Biochemist: The site on this DUF6908 domain-containing protein mixes greasy helical surface with strands and acidic loops, so a binder must cover hydrocarbon while finding partners for charges and backbone groups. We begin with an 85-residue helical minibinder.

Target: MRPTKHARTNYRMLAPYLETVNANGGHFKFTAPGYMPLSIESLGYSHNGGKVYSMMHYTTQNGDLMRDPDMTFSVDADAGIVDPMTFQNDFMGMYQEVYLEDGQRYRPRLRTDLDNFLWQWLQNLQEQKFDPHQAPEEEQPPADEPDDFSDINSAAVRTALENGEPSAFVNQVMQDVERAAAAQETAPDGQALFPFE

Starting binder: SSEEKFAFLFKKLEKMEKRAEKGDVNIDDIIEALAEIKRVGIRSVRKLLRKGKKEEVEKVYKERMEILRELLEFLKKIAEKMKKQ

In silico complex, binder last:
């Protein structure tokens, strides 16, 4: 399939953002004064080998996160191209997909429209002064906080999935979080949790 | 905030579900999402326990554990859809 008109330009504009996202565990919130925050997330890889991301502007309405808009796209970093996949706007109740379920068909006019939309969107980010090299918002855990509870036994999870028994990892993660919380509560009763400002 | 991080995870899982229906999610994607959910959950409850009032901490803790279970059950559903491909 041929790249869209802006596939290479969109990649060049996106690449520094994606470098920051990848360096920060696959998700990053970018900000610029006076504009909605921009969230970019890694969503894994498509079966054609392209890395999939979402990019969205959002606001909160009555406690719900409202996307305006949210676009997914695949990235072929070796070829230096971006290919749009989906578009969503929660305020308009709109959801659009470029590729049909069997993967053999697609909507060529929508693909072109979303390519153009992404191109304009990325230019707007530059004009609005979003910084793709923005420093992460860091919260340092207390020096004595254990972090060994965050590990995942990948082999056990893979076995459970291959055997069709995913409930086992749900229960294990819940138990691990409960144990991490219990370890936090070893401080004497009332000391760490009750000094109020 | 913890509420915002949970909201992002739900939106991520929603997108993963649609890709799983098309056979575009593999086991490694599931494992990565599970690790992220666990990491966010642990950080959320530890932060809560350091700074809250005793009665409020227990109530909010239970609410956060319920949200965490909802995320994990959602990921389980995605894994089940992946297998049907």
């Amino acid at each position: 399939m041929r790249p869209t008109k802006h596939a290479r330009t969109n990649y060049r504009m996106l690449a520094p953002y994606l470098e920051t996202v990848n360096a920060n565990g696959g998700h990053f919130k970018f900000t610029a004064p006076g504009y909605m925050p921009l969230s970019i997330e890694s969503l894994g890889y498509s079966h054609n080998g392209g890395k999939v991301y979402s990019m969205m502007h959002y606001t909160t309405q009555n406690g719900d996160l409202m996307r305006d808009p949210d676009m997914t796209f695949s990235v072929d970093a070796d070829a230096g191209i971006v290919d749009p996949m989906t578009f969503q706007n929660d305020f308009m109740g709109m959801y659009q997909e470029v590729y049909l379920e069997d993967g053999q068909r697609y909507r060529p006019r929508l693909r072109t429209d979303l390519d153009n939309f992404l191109w304009q969107w990325l230019q707007n980010l530059q004009e609005q002064k979003f910084d793709p090299h923005q420093a992460p918002e860091e919260e340092q855990p207390p020096a004595d906080e254990p972090d060994d509870f965050s590990d995942i036994n990948s082999a056990a999870v893979r076995t459970a999935l291959e055997n069709g028994e995913p409930s086992a990892f749900v229960n294990q993660v819940m138990q691990d979080v409960e144990r991490a919380a219990a370890a936090q509560e070893t401080a004497p009763d009332g000391q760490a949790l009750f000094p109020f400002e | 905030s913890s509420e915002e991080k949970f909201a992002f995870l739900f939106k991520k899982l929603e997108k993963m579900e649609k890709r799983a229906e098309k056979g575009d999610v593999n086991i490694d994607d599931i494992i990565e999402a599970l690790a992220e959910i666990k990491r966010v959950g642990i950080r959320s409850v530890r932060k809560l326990l350091r700074k809250g009032k005793k009665e409020e901490v227990e109530k909010v803790y239970k609410e956060r554990m319920e949200i965490l279970r909802e995320l994990l059950e959602f990921l389980k559903k995605i894994a089940e859809k992946m297998k049907k491909q």

Structural biologist: All structures and binding effects here are computed, and none has been tested experimentally. Each round is compared with the parent, the best design so far.

Biochemist: What comes of V to T at position 25, with I to L at position 42?

Structural biologist: The modelled interface improves, and this becomes the parent. Loop position 25 has no steady contact either way. In helix 2, I42 lies against target F149, V177 and A180, whereas L42 keeps only V177. Binder K5 gains a salt bridge to target E139, but the contacts don't clearly explain the gain or credit either swap.

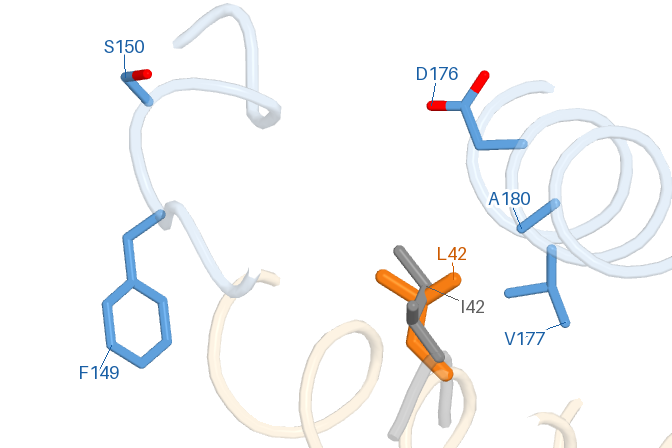
I to L at position 42 near target F149, V177 and A180, with the old side chain gray, the new one orange and target residues blue. Throughout, dashed lines are the polar contacts of just the one model drawn; the text goes by what most predictions agree on, which may be fewer bonds.

Biochemist: In helix 1, F to T at position 8 and K to N at position 15?

Structural biologist: Predicted affinity decreases, so the parent stays. F8 covers target H27, S39, M56, Y58 and L65, while the small threonine reaches only E41. N15 still touches target L43 but loses the lysine's salt bridge to D70 and hydrogen bond to S54. Either loss could be responsible.

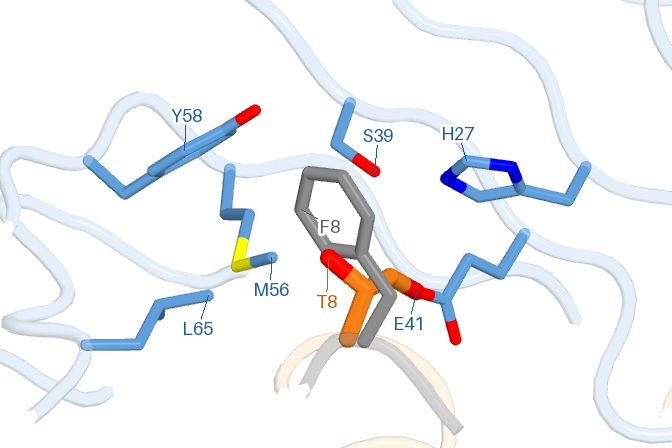
F to T at position 8, with target H27, E41, M56, Y58 and L65.

Biochemist: And K to R at position 12, in the same helix?

Structural biologist: The modelled interface deteriorates, and the lysine stays. Arginine forms a salt bridge with target E41 but gives up the hydrogen bond to the backbone of S42. That suggests the placement of the charged tip matters more here than an added ion pair.

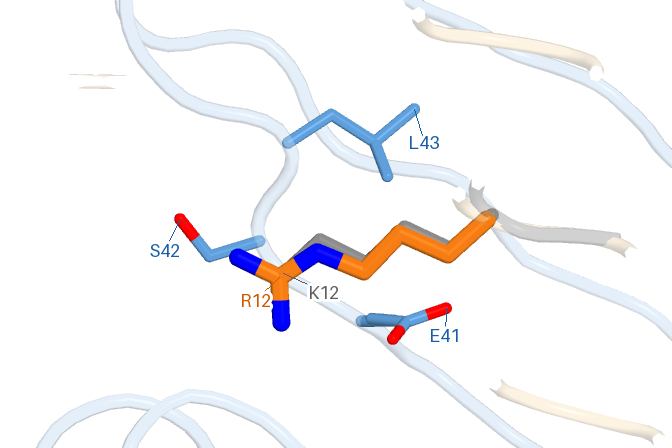
K to R at position 12, beside target E41, S42 and L43.

Biochemist: How about E to L at position 4, plus R to V at position 39?

Structural biologist: Predicted affinity decreases, and both are dropped. In helix 1, E4 pairs with target K29 and hydrogen-bonds to Y58; leucine can do neither and merely grazes Y58 and L65. In helix 2, V39 sits more firmly against target F149 than arginine does. The lost polar bonds are a plausible cause, though neither swap is isolated.

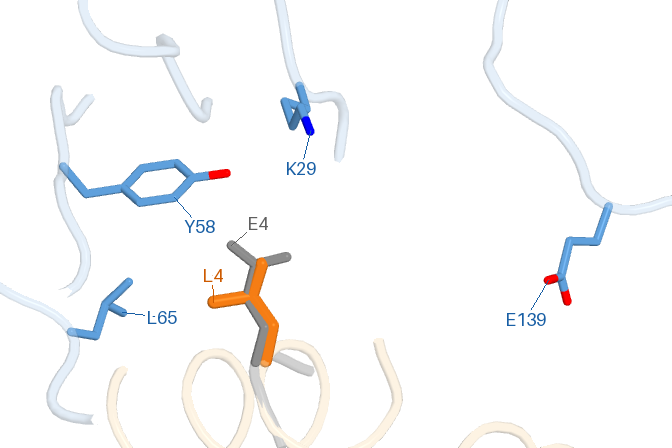
E to L at position 4, near target K29, Y58 and L65.

Biochemist: Next, L to Y at position 34 and R to F at position 39, both in helix 2?

Structural biologist: The modelled interface deteriorates sharply, and the parent stands. The variant has no reliable bound arrangement, so its contacts are unknown. In the parent, L34 nestles among target I152, V157, F169 and V173, while R39 only brushes F149. A larger ring bearing a hydroxyl may not fit that greasy pocket, but F39 could also contribute.

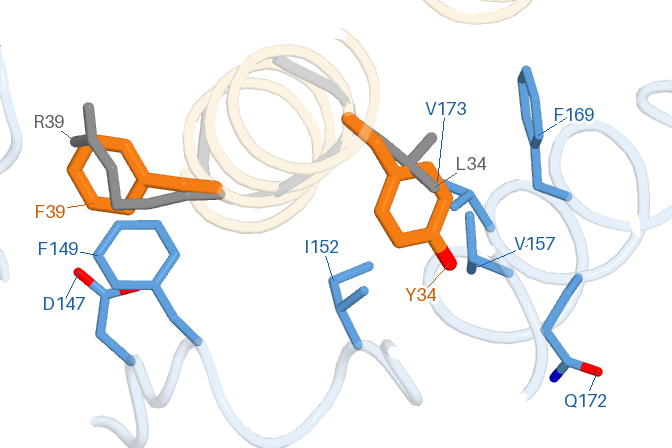
L to Y at position 34 and R to F at position 39, overlaid on the parent's pose near target F149, I152, V157, F169 and V173.

Biochemist: What about V to I at position 45, with L to R at position 72?

Structural biologist: Predicted affinity decreases steeply, and neither is kept. Again the binder can't be placed with confidence. The parent's V45, in helix 2, meets target V177, and its L72, in helix 3, meets V170, V173 and M174. Burying a charge there is the likelier problem, although isoleucine's extra bulk isn't ruled out.

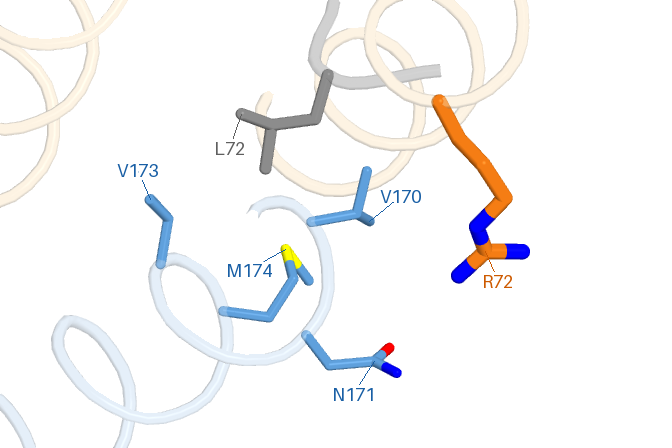
L to R at position 72, overlaid on the parent's pose beside target V170, V173 and M174.

Biochemist: Then K to P at position 11 and D to S at position 29?

Structural biologist: The modelled interface improves, giving a new parent. K11, in helix 1, holds a positive charge near target R67; proline removes it and hardly touches that residue. In helix 2, S29 keeps the contact with target G44 and adds a hydrogen bond to the backbone of Y45. Less repulsion, the new bond or both may help, despite proline's usual cost in a helix.

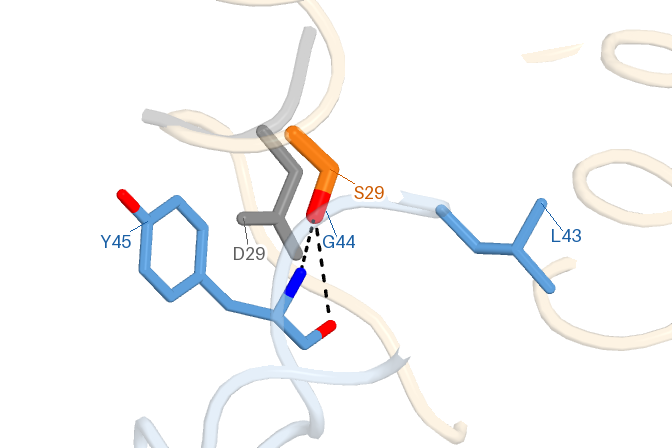
D to S at position 29, alongside target L43, G44 and Y45.

Biochemist: What does L to V at position 42 do?

Structural biologist: Predicted affinity is essentially unchanged, so leucine remains. Valine adds target F149 and A180 to the V177 contact, much like the original isoleucine. More neighbours need not mean a better interface.

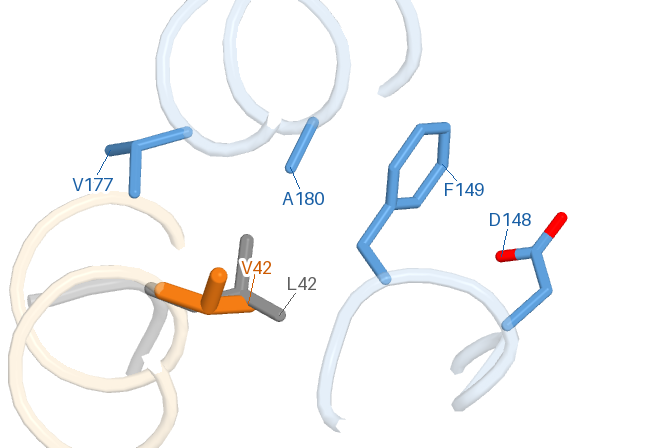
L to V at position 42, near target F149, V177 and A180.

Biochemist: Also in helix 2, I to K at position 27 and R to T at position 46?

Structural biologist: The modelled interface holds about level, and the parent is retained. K27 keeps target L161 and trades R158 for E162. T46 still touches target Q184 but loses the arginine's salt bridge to E145 and hydrogen bond to the P146 backbone. Those bonds may be dispensable, unless the swaps offset each other.

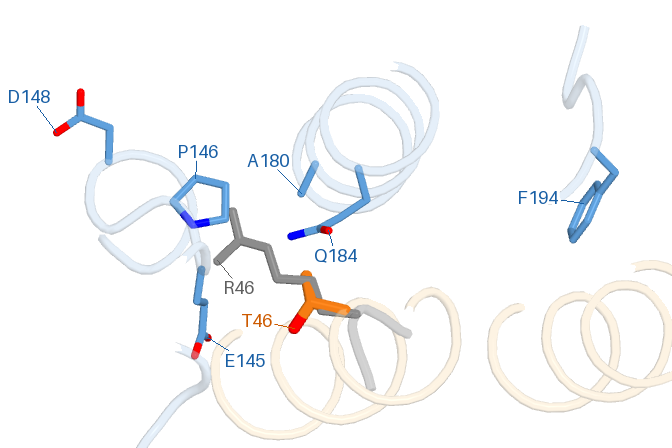
R to T at position 46, with target E145, P146 and Q184.

Biochemist: And K to L at position 83, near the end of helix 3?

Structural biologist: Predicted affinity increases, and the swap is carried forward. Both side chains only skim target L161 and G164, so local contacts don't explain it. Binder K22, K38 and R43 gain hydrogen bonds to the target backbone at Y99, D151 and E139, respectively, which could reflect an indirect effect.

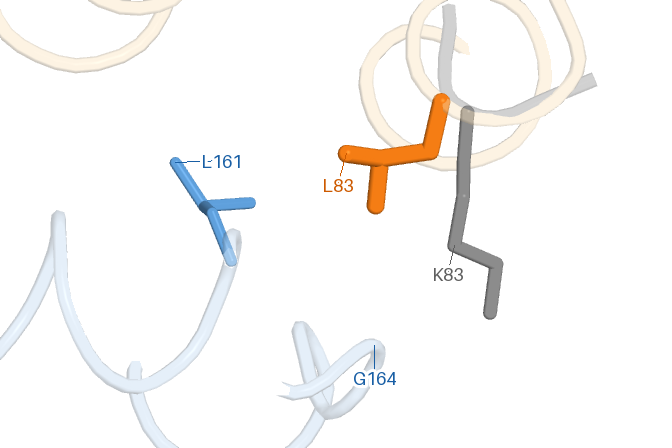
K to L at position 83, near target L161 and G164.

Biochemist: In helix 1, K to R at position 18?

Structural biologist: There is no real change in predicted affinity, and lysine stays. K18 scarcely reaches target Y95. Arginine rests on it and hydrogen-bonds to Q88, but also approaches the positive R67, perhaps cancelling the benefit.

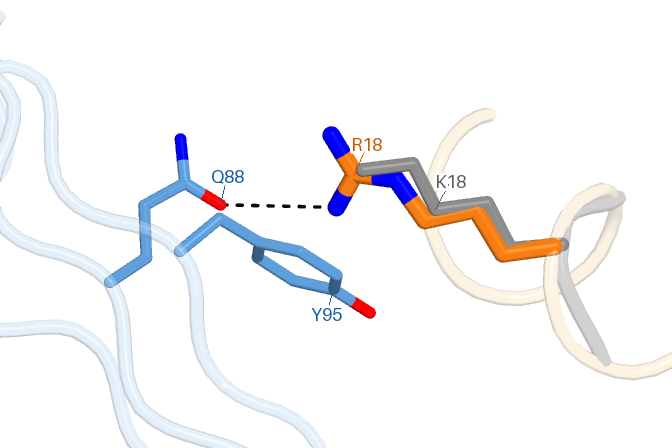
K to R at position 18, beside target Q88 and Y95.

Biochemist: Suppose K to R at position 18 comes with R to K at position 43?

Structural biologist: The modelled interface is about the same, and neither is adopted. R18 now hydrogen-bonds to target Y95. In helix 2, R43 bonds to the backbone of target E139 and Q140 and touches P141, while lysine makes no lasting contact. That loop's grip on the arginine may count for little, or R18 may compensate.

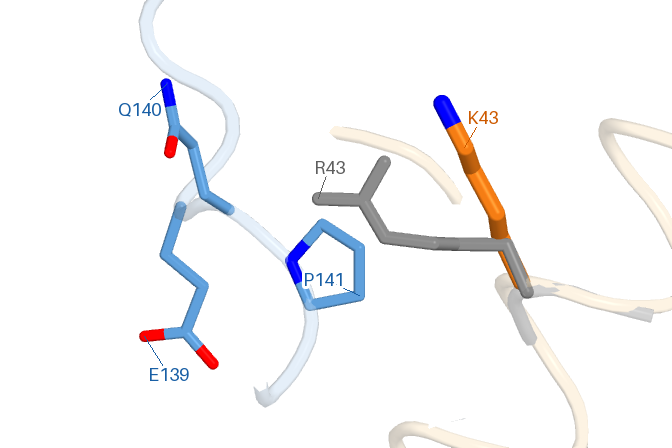
R to K at position 43, with target E139, Q140 and P141.

Biochemist: What happens with F to M at position 8?

Structural biologist: Predicted affinity holds steady, and the parent keeps phenylalanine. Methionine retains target L65 but loses H27, M56 and Y58. The ring therefore seems optional. The earlier setback with threonine may reflect its smaller, polar side chain or the accompanying loss of K15.

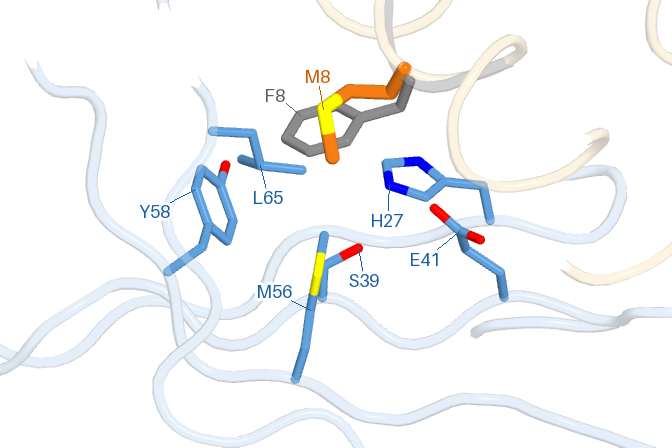
F to M at position 8, near target H27, M56, Y58 and L65.

Biochemist: And F to M at position 8 together with R to K at position 39?

Structural biologist: The modelled interface neither improves nor deteriorates appreciably, so the parent stays. M8 again keeps only target L65. In this parent R39 hydrogen-bonds to the backbone of target G25, and lysine loses that bond. Since methionine alone is neutral, the bond appears to contribute little.

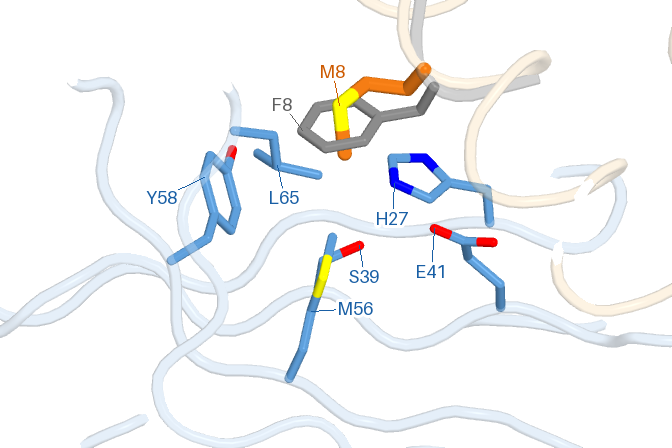
F to M at position 8 in the paired variant, with target H27, M56, Y58 and L65.

Biochemist: In helix 3, Y to Q at position 61?

Structural biologist: Predicted affinity decreases, and tyrosine is retained. Y61 lies against target A181, which glutamine hardly reaches. A broad ring probably covers that small hydrophobic residue better than a flexible amide. Binder E4 and R19 also lose hydrogen bonds to target Y58 and L43, so the effect may spread.

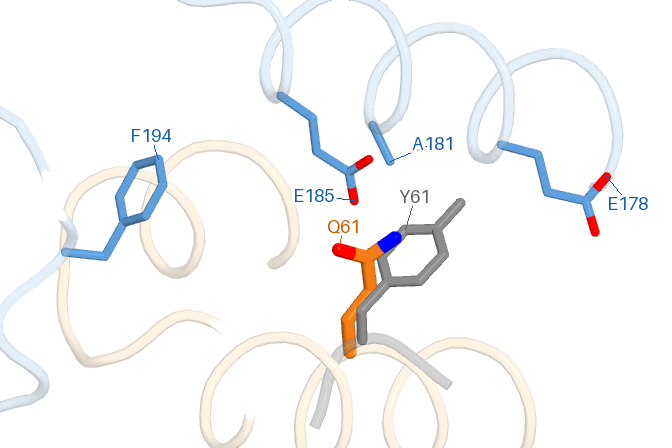
Y to Q at position 61, near target E178, A181 and E185.

Biochemist: Which design comes out best, and what does this target want?

Structural biologist: The design carrying P11, T25, S29, L42 and L83 is best, with a confidently modelled interface and a large predicted increase in affinity over the start.

Final binder: SSEEKFAFLFPKLEKMEKRAEKGDTNIDSIIEALAEIKRVGLRSVRKLLRKGKKEEVEKVYKERMEILRELLEFLKKIAEKMLKQ

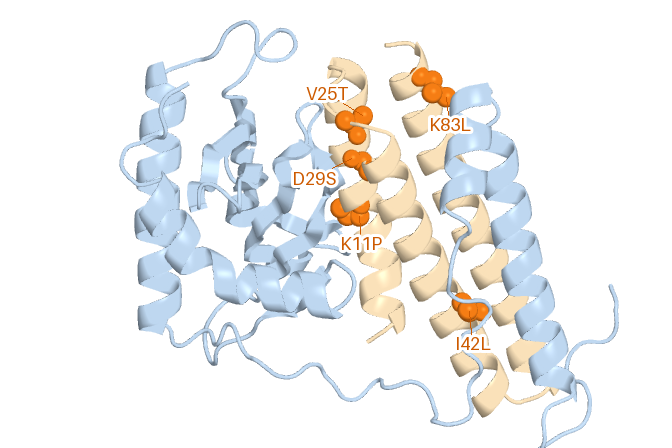
The final complex, with the target pale blue, the binder pale orange and side chains that differ from the start as orange spheres.

Structural biologist: The predictions favor hydrophobic side chains along the target's helices: binder L34 in the pocket by F169, leucine or valine at 42 against V177, L72 on V170 and M174, and Y61 over A181. L83 helps for less clear reasons.

Toward the strands, they favor a sizeable nonpolar residue at binder position 8 and well-placed polar groups: E4 for target K29, K12 for the S42 backbone, K15 for D70 and S29 for the Y45 backbone.

They argue against arginine at 12 and glutamine at 61. On the weaker evidence of paired swaps, they also discourage extra bulk at 34, a charge at 72 and lysine at 11 beside target R67.